# Substitutions in a minibinder against a MarR-type protein

The starting design is a 64-residue helical minibinder set against an HTH MarR-type domain-containing protein. All structures and binding effects here are predicted by computation, not measured.

Target: MSVGSATATDLVHQIFDLQRTLRCVVTAHMARVPDVGMAVQGVMRFIGEGETRATHLATRLGVSAPVLSRHISELEELGFVVRRPDPADGRAQLLALTEKGSAKLREFEEQRSVRLRDYLADWSEADALEASQVINKLTESLKDSIRATAAGSITTNQTA

Starting design: GFLEKLEELNRLEDRIEKNGEGTDDLEEFIKENSESDDEEFSTYFQIYNKGFLKFMIEIYRSQQ

The two are predicted to dock like this:
């Protein structure tokens, strides 16, 4: 009926191991992009989720506003991001990806896919599809929980 | 550098997973790299690693 405690514990451990292993993979085979590194790729991804104020983005990422501003200036210089005055407050700026920035973000994802195929060279197509379906189900379940929590923003309950 | 910091992080995590020890060292690593002048690593770290590592520390400490 429901997920057993031992199974849930095993899933948490496997998620930890997977994330650690993916980081090691990135370290070993980091794609060289002279224009951007992993930090600014992450910044681009968050901007790509929708136009946002720079100060709000800094808070979401957990970085100081000056640090974010320097990353954004780098991305503007590369033609990947633009700043626009916020219509609601002309002193604030909204951030958005350009078409060039969006295409670059997709290129990063494609490079990761090519490398994954190399690591999965011994897998059948059927195994890969099954893994994709299971991971997607898990990811969507977690996203639904995270979105519900973020939308509430005032959740005061804690797990027992 | 960047890669050197990642390797240090990996070693700290290995110790925790194998022995359940070193959560204090990992916590210090998080503190040092949340406010570091190395903005490339610090930003990457905040985006992809900090929340996950805090969760890992909580799990392993609850098992102590």
């Amino acid at each position: 009926m429901s997920v057993g405690s031992a199974t849930a514990t095993d899933l948490v451990h496997q998620i930890f191991d997977l994330q650690r292993t993916l980081r090691c993979v990135v370290t070993a085979h980091m794609a060289r992009v002279p224009d951007v590194g992993m930090a600014v790729q992450g910044v681009m991804r968050f901007i790509g989720e929708g136009e946002t104020r720079a100060t709000h983005l800094a808070t979401r990422l957990g970085v100081s506003a000056p640090v974010l501003s320097r990353h954004i200036s780098e991305l503007e210089e590369l033609g990947f991001v633009v700043r626009r005055p916020d219509p609601a407050d002309g002193r604030a700026q909204l951030l958005a990806l350009t078409e060039k920035g969006s295409a670059k973000l997709r290129e990063f994802e494609e490079q990761r896919s090519v490398r994954l195929r190399d690591y999965l060279a011994d897998w059948s197509e059927a195994d890969a599809l099954e893994a994709s379906q299971v991971i997607n189900k898990l990811t969507e379940s977690l996203k639904d929980s995270i979105r519900a929590t973020a939308a509430g923003s005032i959740t005061t309950n804690q797990t027992a | 550098g960047f890669l050197e910091k990642l390797e240090e992080l990996n070693r700290l995590e290995d110790r925790i997973e194998k022995n359940g020890e070193g959560t204090d060292d990992l916590e210090e690593f998080i503190k040092e790299n949340s406010e570091s002048d190395d903005e490339e690593f610090s930003t990457y770290f905040q985006i992809y690693n900090k929340g996950f590592l805090k969760f890992m520390i909580e799990i392993y400490r609850s098992q102590q």

Below, target residues are marked as such; all others are the binder's. Helix 1 places acidic side chains beside target R20 and R23. Helix 3 runs from target R70 and H71, past target M38 and G42, to target F16.

## E39A+Q46N

How is E39A+Q46N predicted to fare against the starting design?

Result: Better, so both substitutions carry forward. On helix 3, position 39 trades its salt bridge with target R70 for a backbone hydrogen bond to target H71. N46 still hydrogen-bonds to the backbone of target G62. Shorter side chains may let the helix settle more snugly.

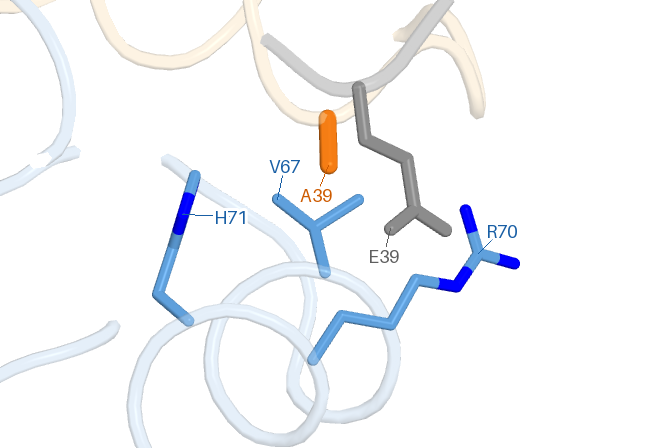
E39A beside target V67, R70 and H71, with the old side chain gray, the new orange and the target blue. Dashes in these pictures mark polar contacts in a single prediction; the text goes by what most predictions agree on, which may be fewer bonds.

## L9E+E17W+D37V+I47A

Is the predicted effect of L9E+E17W+D37V+I47A on affinity positive, negative or null?

Result: Strongly negative. No reliable pose emerges. Previously, L9 touched target R23, E17 paired with target R20, loop residue D37 made a backbone hydrogen bond with target R70, and I47 met target G42 and L61. Several anchors may fail together.

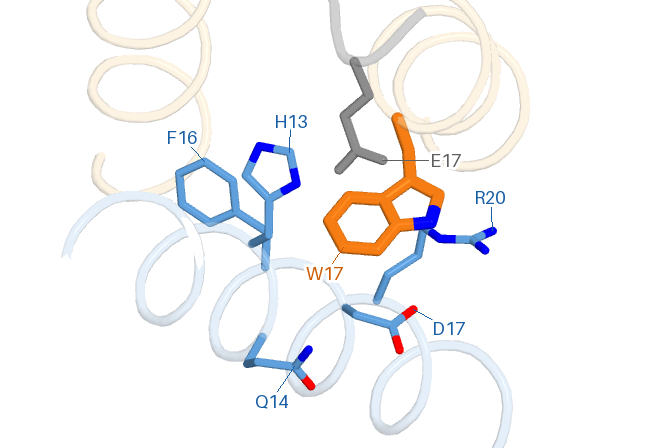
E17W near target D17 and R20.

## N10D+I30V+M56F+I59V

Say we introduce N10D+I30V+M56F+I59V. Is a gain, a loss or no change expected?

Result: A gain, and all four carry forward. Contacts persist: D10 with target R20, F56 with target F16, and V59 with target V12 and F16. V30, on helix 2, makes no lasting contact. Aromatic packing or added negative charge near arginine may help, but neither is isolated.

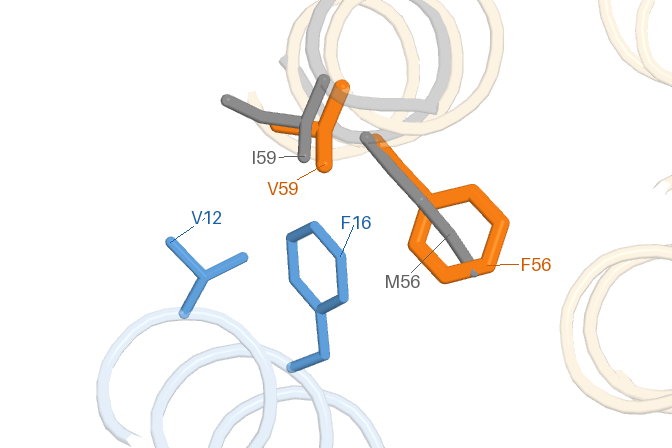
I59V and M56F beside target V12 and F16.

## L3S+E13S+E40V+F55W

Does L3S+E13S+E40V+F55W impair predicted binding?

Result: Yes, severely. S13 hydrogen-bonds to target R23 but cannot replace glutamate's salt bridges to target R20 and R23. S3 nearly leaves target T27, and W55 shifts from target F16 to I15. These losses apparently outweigh removing E40's negative charge near target E74.

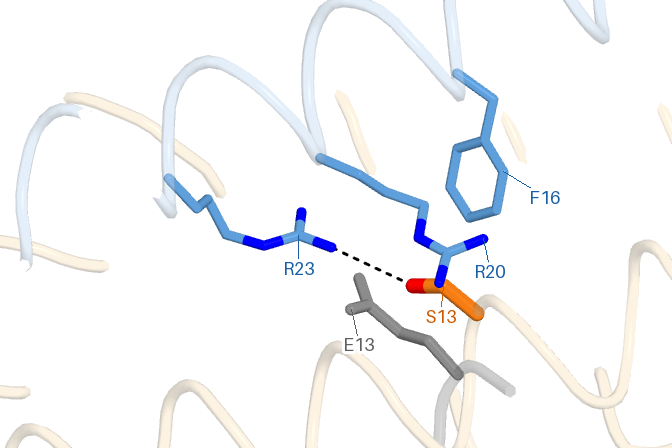
E13S with target F16, R20 and R23.

## E13Y+D14Q+S42D+N49W

Does E13Y+D14Q+S42D+N49W weaken or strengthen the modelled association?

Result: It weakens it greatly, leaving no dependable pose. The variant removes two acids that paired with target R20 and puts a bulky ring where N49 hydrogen-bonded to target R23, plausibly disrupting this charged patch. S42 had only grazed the target.

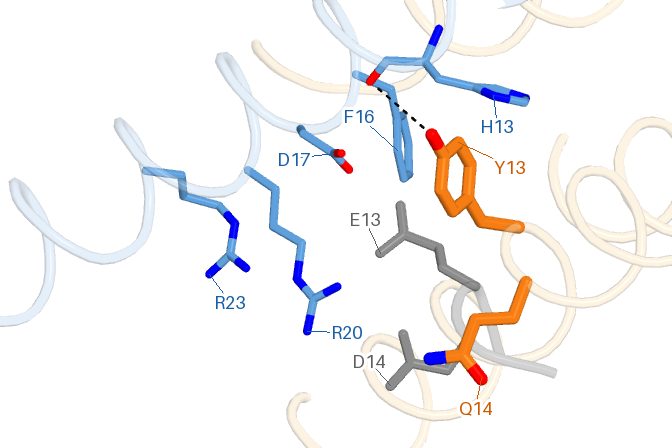
E13Y and D14Q near target R20 and R23.

## S42E+Y48M+N49D+F56Q

How does S42E+Y48M+N49D+F56Q compare with the best design so far in prediction?

Result: Far worse. D49 gains a salt bridge to target R23, but M48 loses tyrosine's packing against target M38, and polar Q56 replaces a ring against target F16. E42 stays peripheral. Poorer hydrophobic packing may be responsible.

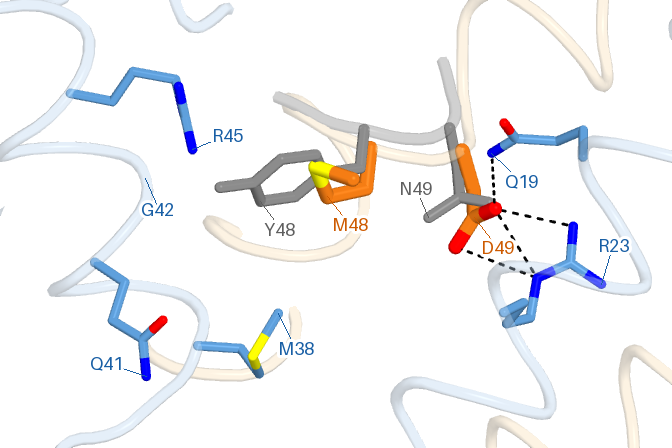
Y48M and N49D with target Q19, R23 and M38.

## E13W+L53G

What effect is E13W+L53G expected to have on affinity?

Result: A strongly negative one. W13 lies against target F16 and R23 without glutamate's salt bridges, and nearby hydrogen bonds rearrange. L53 only brushed target R23, but glycine may destabilize helix 3.

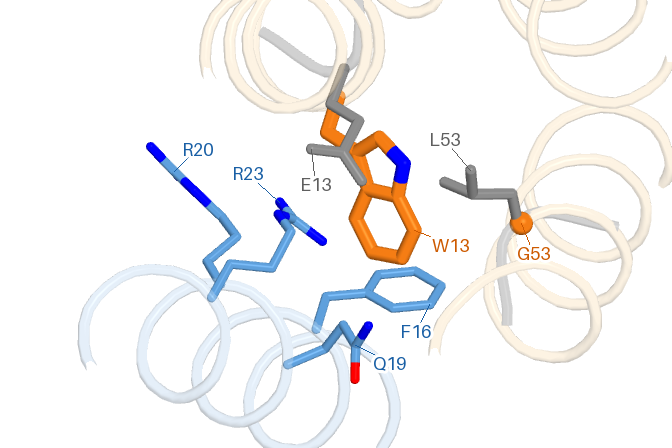
E13W and L53G near target F16, R20 and R23.

## E13D+D14Y+E17H+Y48D

Suppose we make E13D+D14Y+E17H+Y48D. Predicted gain or loss?

Result: A large loss, with a shifted pose. Positions 13, 14 and 17 all lose their salt bridges to target R20, although D13 keeps one to target R23. D48 pairs with target R45, abandoning target Q19 and M38. Leaving target R20 without these acids is probably costly.

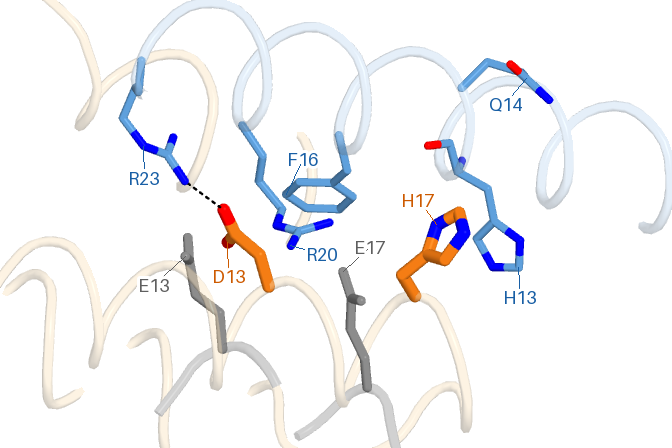
E13D and E17H near target H13, R20 and R23.

## K18E+N49E

Is K18E+N49E predicted to impair binding?

Result: No, binding stays about level, and the variant is not adopted. E49 turns a hydrogen bond with target R23 into a salt bridge, while position 18 stays off the interface. Another acid may add little where E13 already pairs with that arginine.

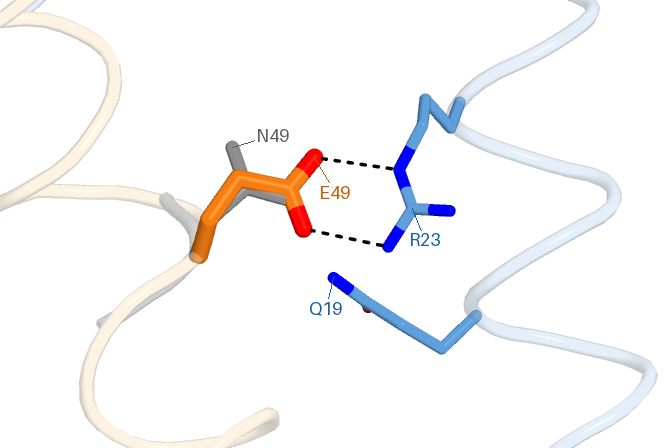
N49E beside target Q19 and R23.

## A39N+F52T

Should A39N+F52T weaken or strengthen the association, according to the prediction?

Result: Weaken it greatly. N39 keeps the backbone hydrogen bond to target H71 but loses alanine's packing against target V67. T52 still touches target Q19 but no longer target F16. Either lost nonpolar contact could matter.

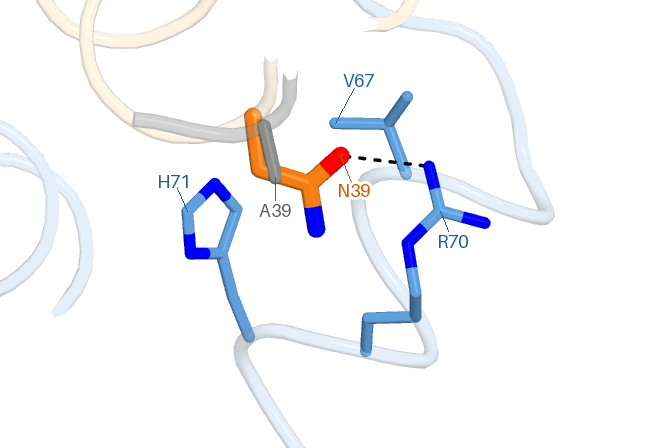
A39N with target V67, R70 and H71.

## A39D+V59L

How does the modelled A39D+V59L variant fare?

Result: Far worse. D39 swaps the hydrogen bond to target H71 for a salt bridge with target R70. L59 keeps target V12 but leaves target F16, as do F55 and Y60. The new ion pair seemingly cannot offset this disturbance.

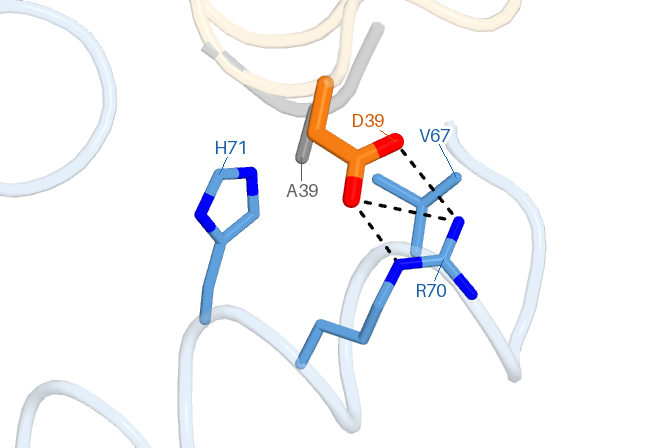
A39D with target V67, R70 and H71.

## F2W+N46I+Y48F+V59M

Is the computed effect of F2W+N46I+Y48F+V59M positive, negative or null?

Result: Negative. I46 touches target G62 and V63, but its side chain cannot hydrogen-bond. F48 still meets target M38, though the backbone hydrogen bond to target Q19 disappears. W2 and M59 keep their partners, so the lost polar contacts are plausible causes.

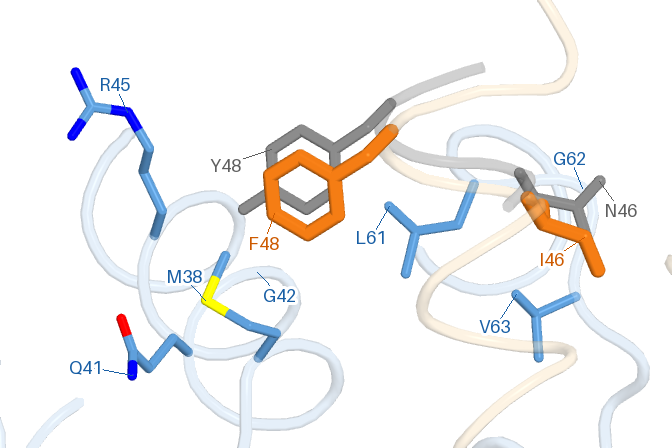
Y48F and N46I near target M38, G42, G62 and V63.

## D10G+V59T

Say we try D10G+V59T. Gain, loss or no change in predicted binding?

Result: No real change, so the best design so far stays. G10 preserves the backbone hydrogen bond to target R20, suggesting that the side chain is dispensable. T59, shaped like valine, retains target F16 while losing target V12.

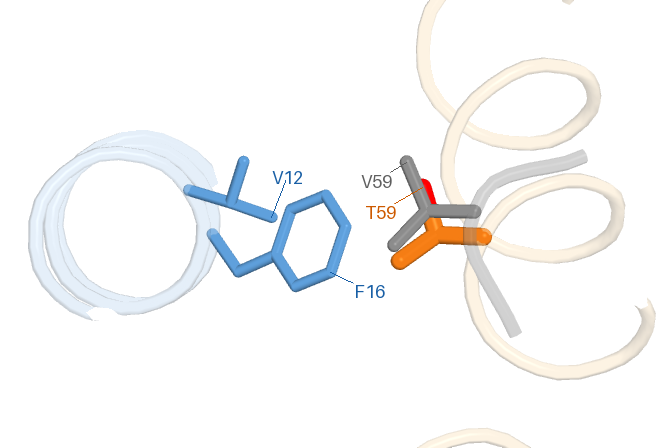
V59T beside target V12 and F16.

## L3E+D10N+N46S+I47F

Does L3E+D10N+N46S+I47F impair modelled binding?

Result: Yes, badly. E3 leaves target T27, and S46 loses the hydrogen bond to target G62. N10 adds a hydrogen bond to target R23, and F47 extends its contacts to target R45 and F46, but these additions apparently do not compensate.

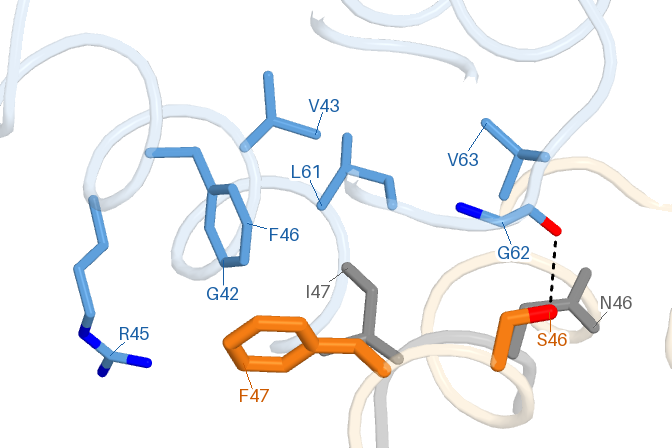
I47F and N46S near target G42, F46, L61 and G62.

## L6E+E17V

Is L6E+E17V expected to weaken or strengthen the association?

Result: Weaken it. E6 turns a glancing contact with target R23 into a salt bridge, but N49's hydrogen bond to that arginine disappears. V17 removes a like charge near target D17 along with the salt bridge to target R20. The target's arginines may not be interchangeable partners.

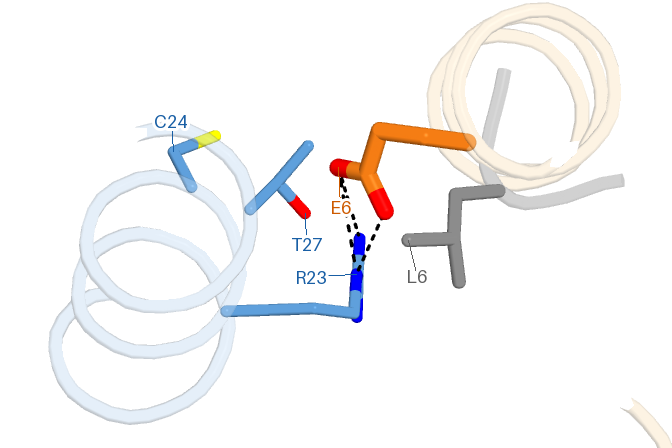
L6E beside target R23 and T27.

## E13Q+N33I

How is E13Q+N33I predicted to fare?

Result: Worse. Q13 still rests against target R20 and hydrogen-bonds to target R23, but forms no salt bridges. Position 33, on helix 2, has no lasting target contact either way, so the missing charge is the likelier cause.

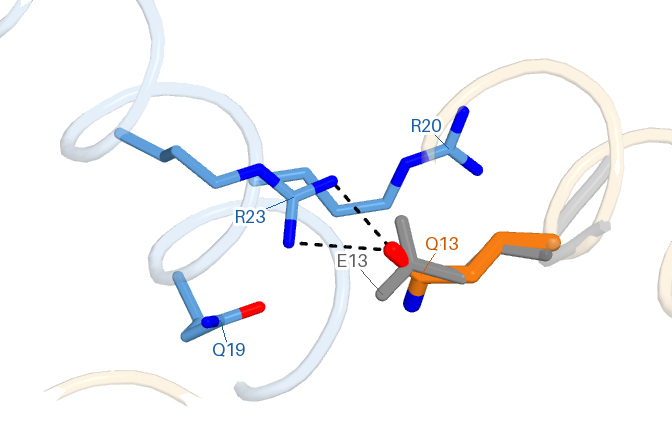
E13Q with target Q19, R20 and R23.

## E17S+F52Y+F55D+Y60F

Which way does E17S+F52Y+F55D+Y60F move predicted affinity?

Result: Sharply down. Y52 and F60 preserve their aromatic contacts, but D55 hardly reaches target F16, and S17 loses target R20. Aspartate is probably a poor replacement for a ring on this hydrophobic patch.

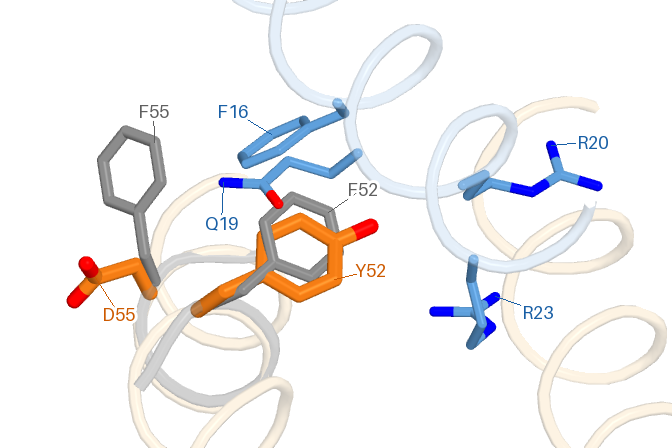
F52Y and F55D near target F16 and Q19.

## L9A+E17R+E40R+N49A

Suppose we build L9A+E17R+E40R+N49A. Is a gain or a loss predicted?

Result: A large loss. R17 and R40 form salt bridges with target D17 and E74 respectively, but R17 now brings a like charge to target R20. A9 and A49 largely relinquish target R23. Engaging the target's arginines seems more valuable than matching its acids.

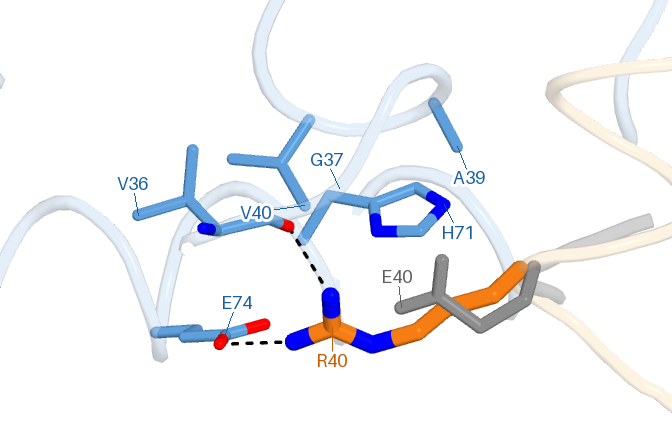
E40R near target V36 and E74.

## A39H+T43S+F55L+F56W

Does A39H+T43S+F55L+F56W impair computed binding?

Result: Yes, heavily. H39 touches target R70 but loses the hydrogen bond to target H71. S43 keeps its own bond to that histidine but, lacking threonine's methyl group, leaves target A39 and V63. L55 and W56 still meet target F16, while Y60 loses it. Helix 3 may fit less well at both ends.

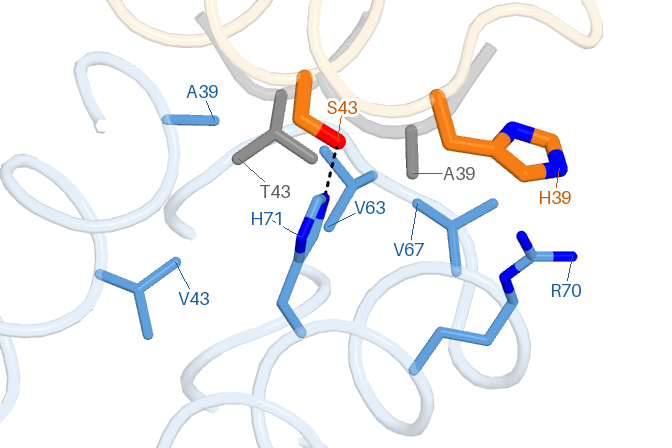
T43S and A39H near target A39, V63, R70 and H71.

## What this target wants from a binder

The best design overall carries N10D+I30V+E39A+Q46N+M56F+I59V. It has a confidently modelled interface and is predicted to bind far better than the start.

Final design: GFLEKLEELDRLEDRIEKNGEGTDDLEEFVKENSESDDAEFSTYFNIYNKGFLKFFIEVYRSQQ

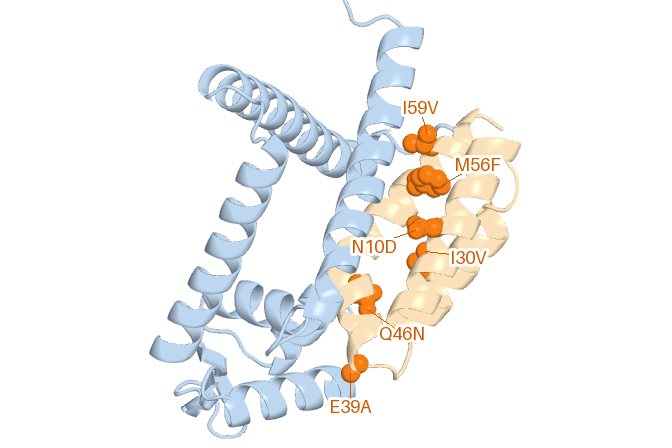
The final complex, with the target pale blue, the binder pale orange and side chains changed from the start as orange spheres.

Because substitutions come in groups, preferences at single positions are inferences. On helix 1, the predictions favor acids at 13, 14 and 17 facing target R20. The clearest case is E13, which also reaches target R23: every variant replacing it falls behind. F2, L3 and L9 supply nonpolar packing, while position 10 tolerates glycine.

On helix 3, the predictions favor aromatic F52, F55, F56 and Y60 around target F16, with compact valine or threonine at 59. Further along, they favor small A39 and hydrogen-bonding T43 by target H71, N46 bonded to the backbone of target G62, and hydrophobic Y44, I47 and Y48 against target M38, G42 and L61. Position 49 accepts asparagine or glutamate beside target R23.

The predictions argue against stripping acids from around target R20, replacing the rings on target F16 with polar groups, enlarging position 39, and trading established packing for a new salt bridge.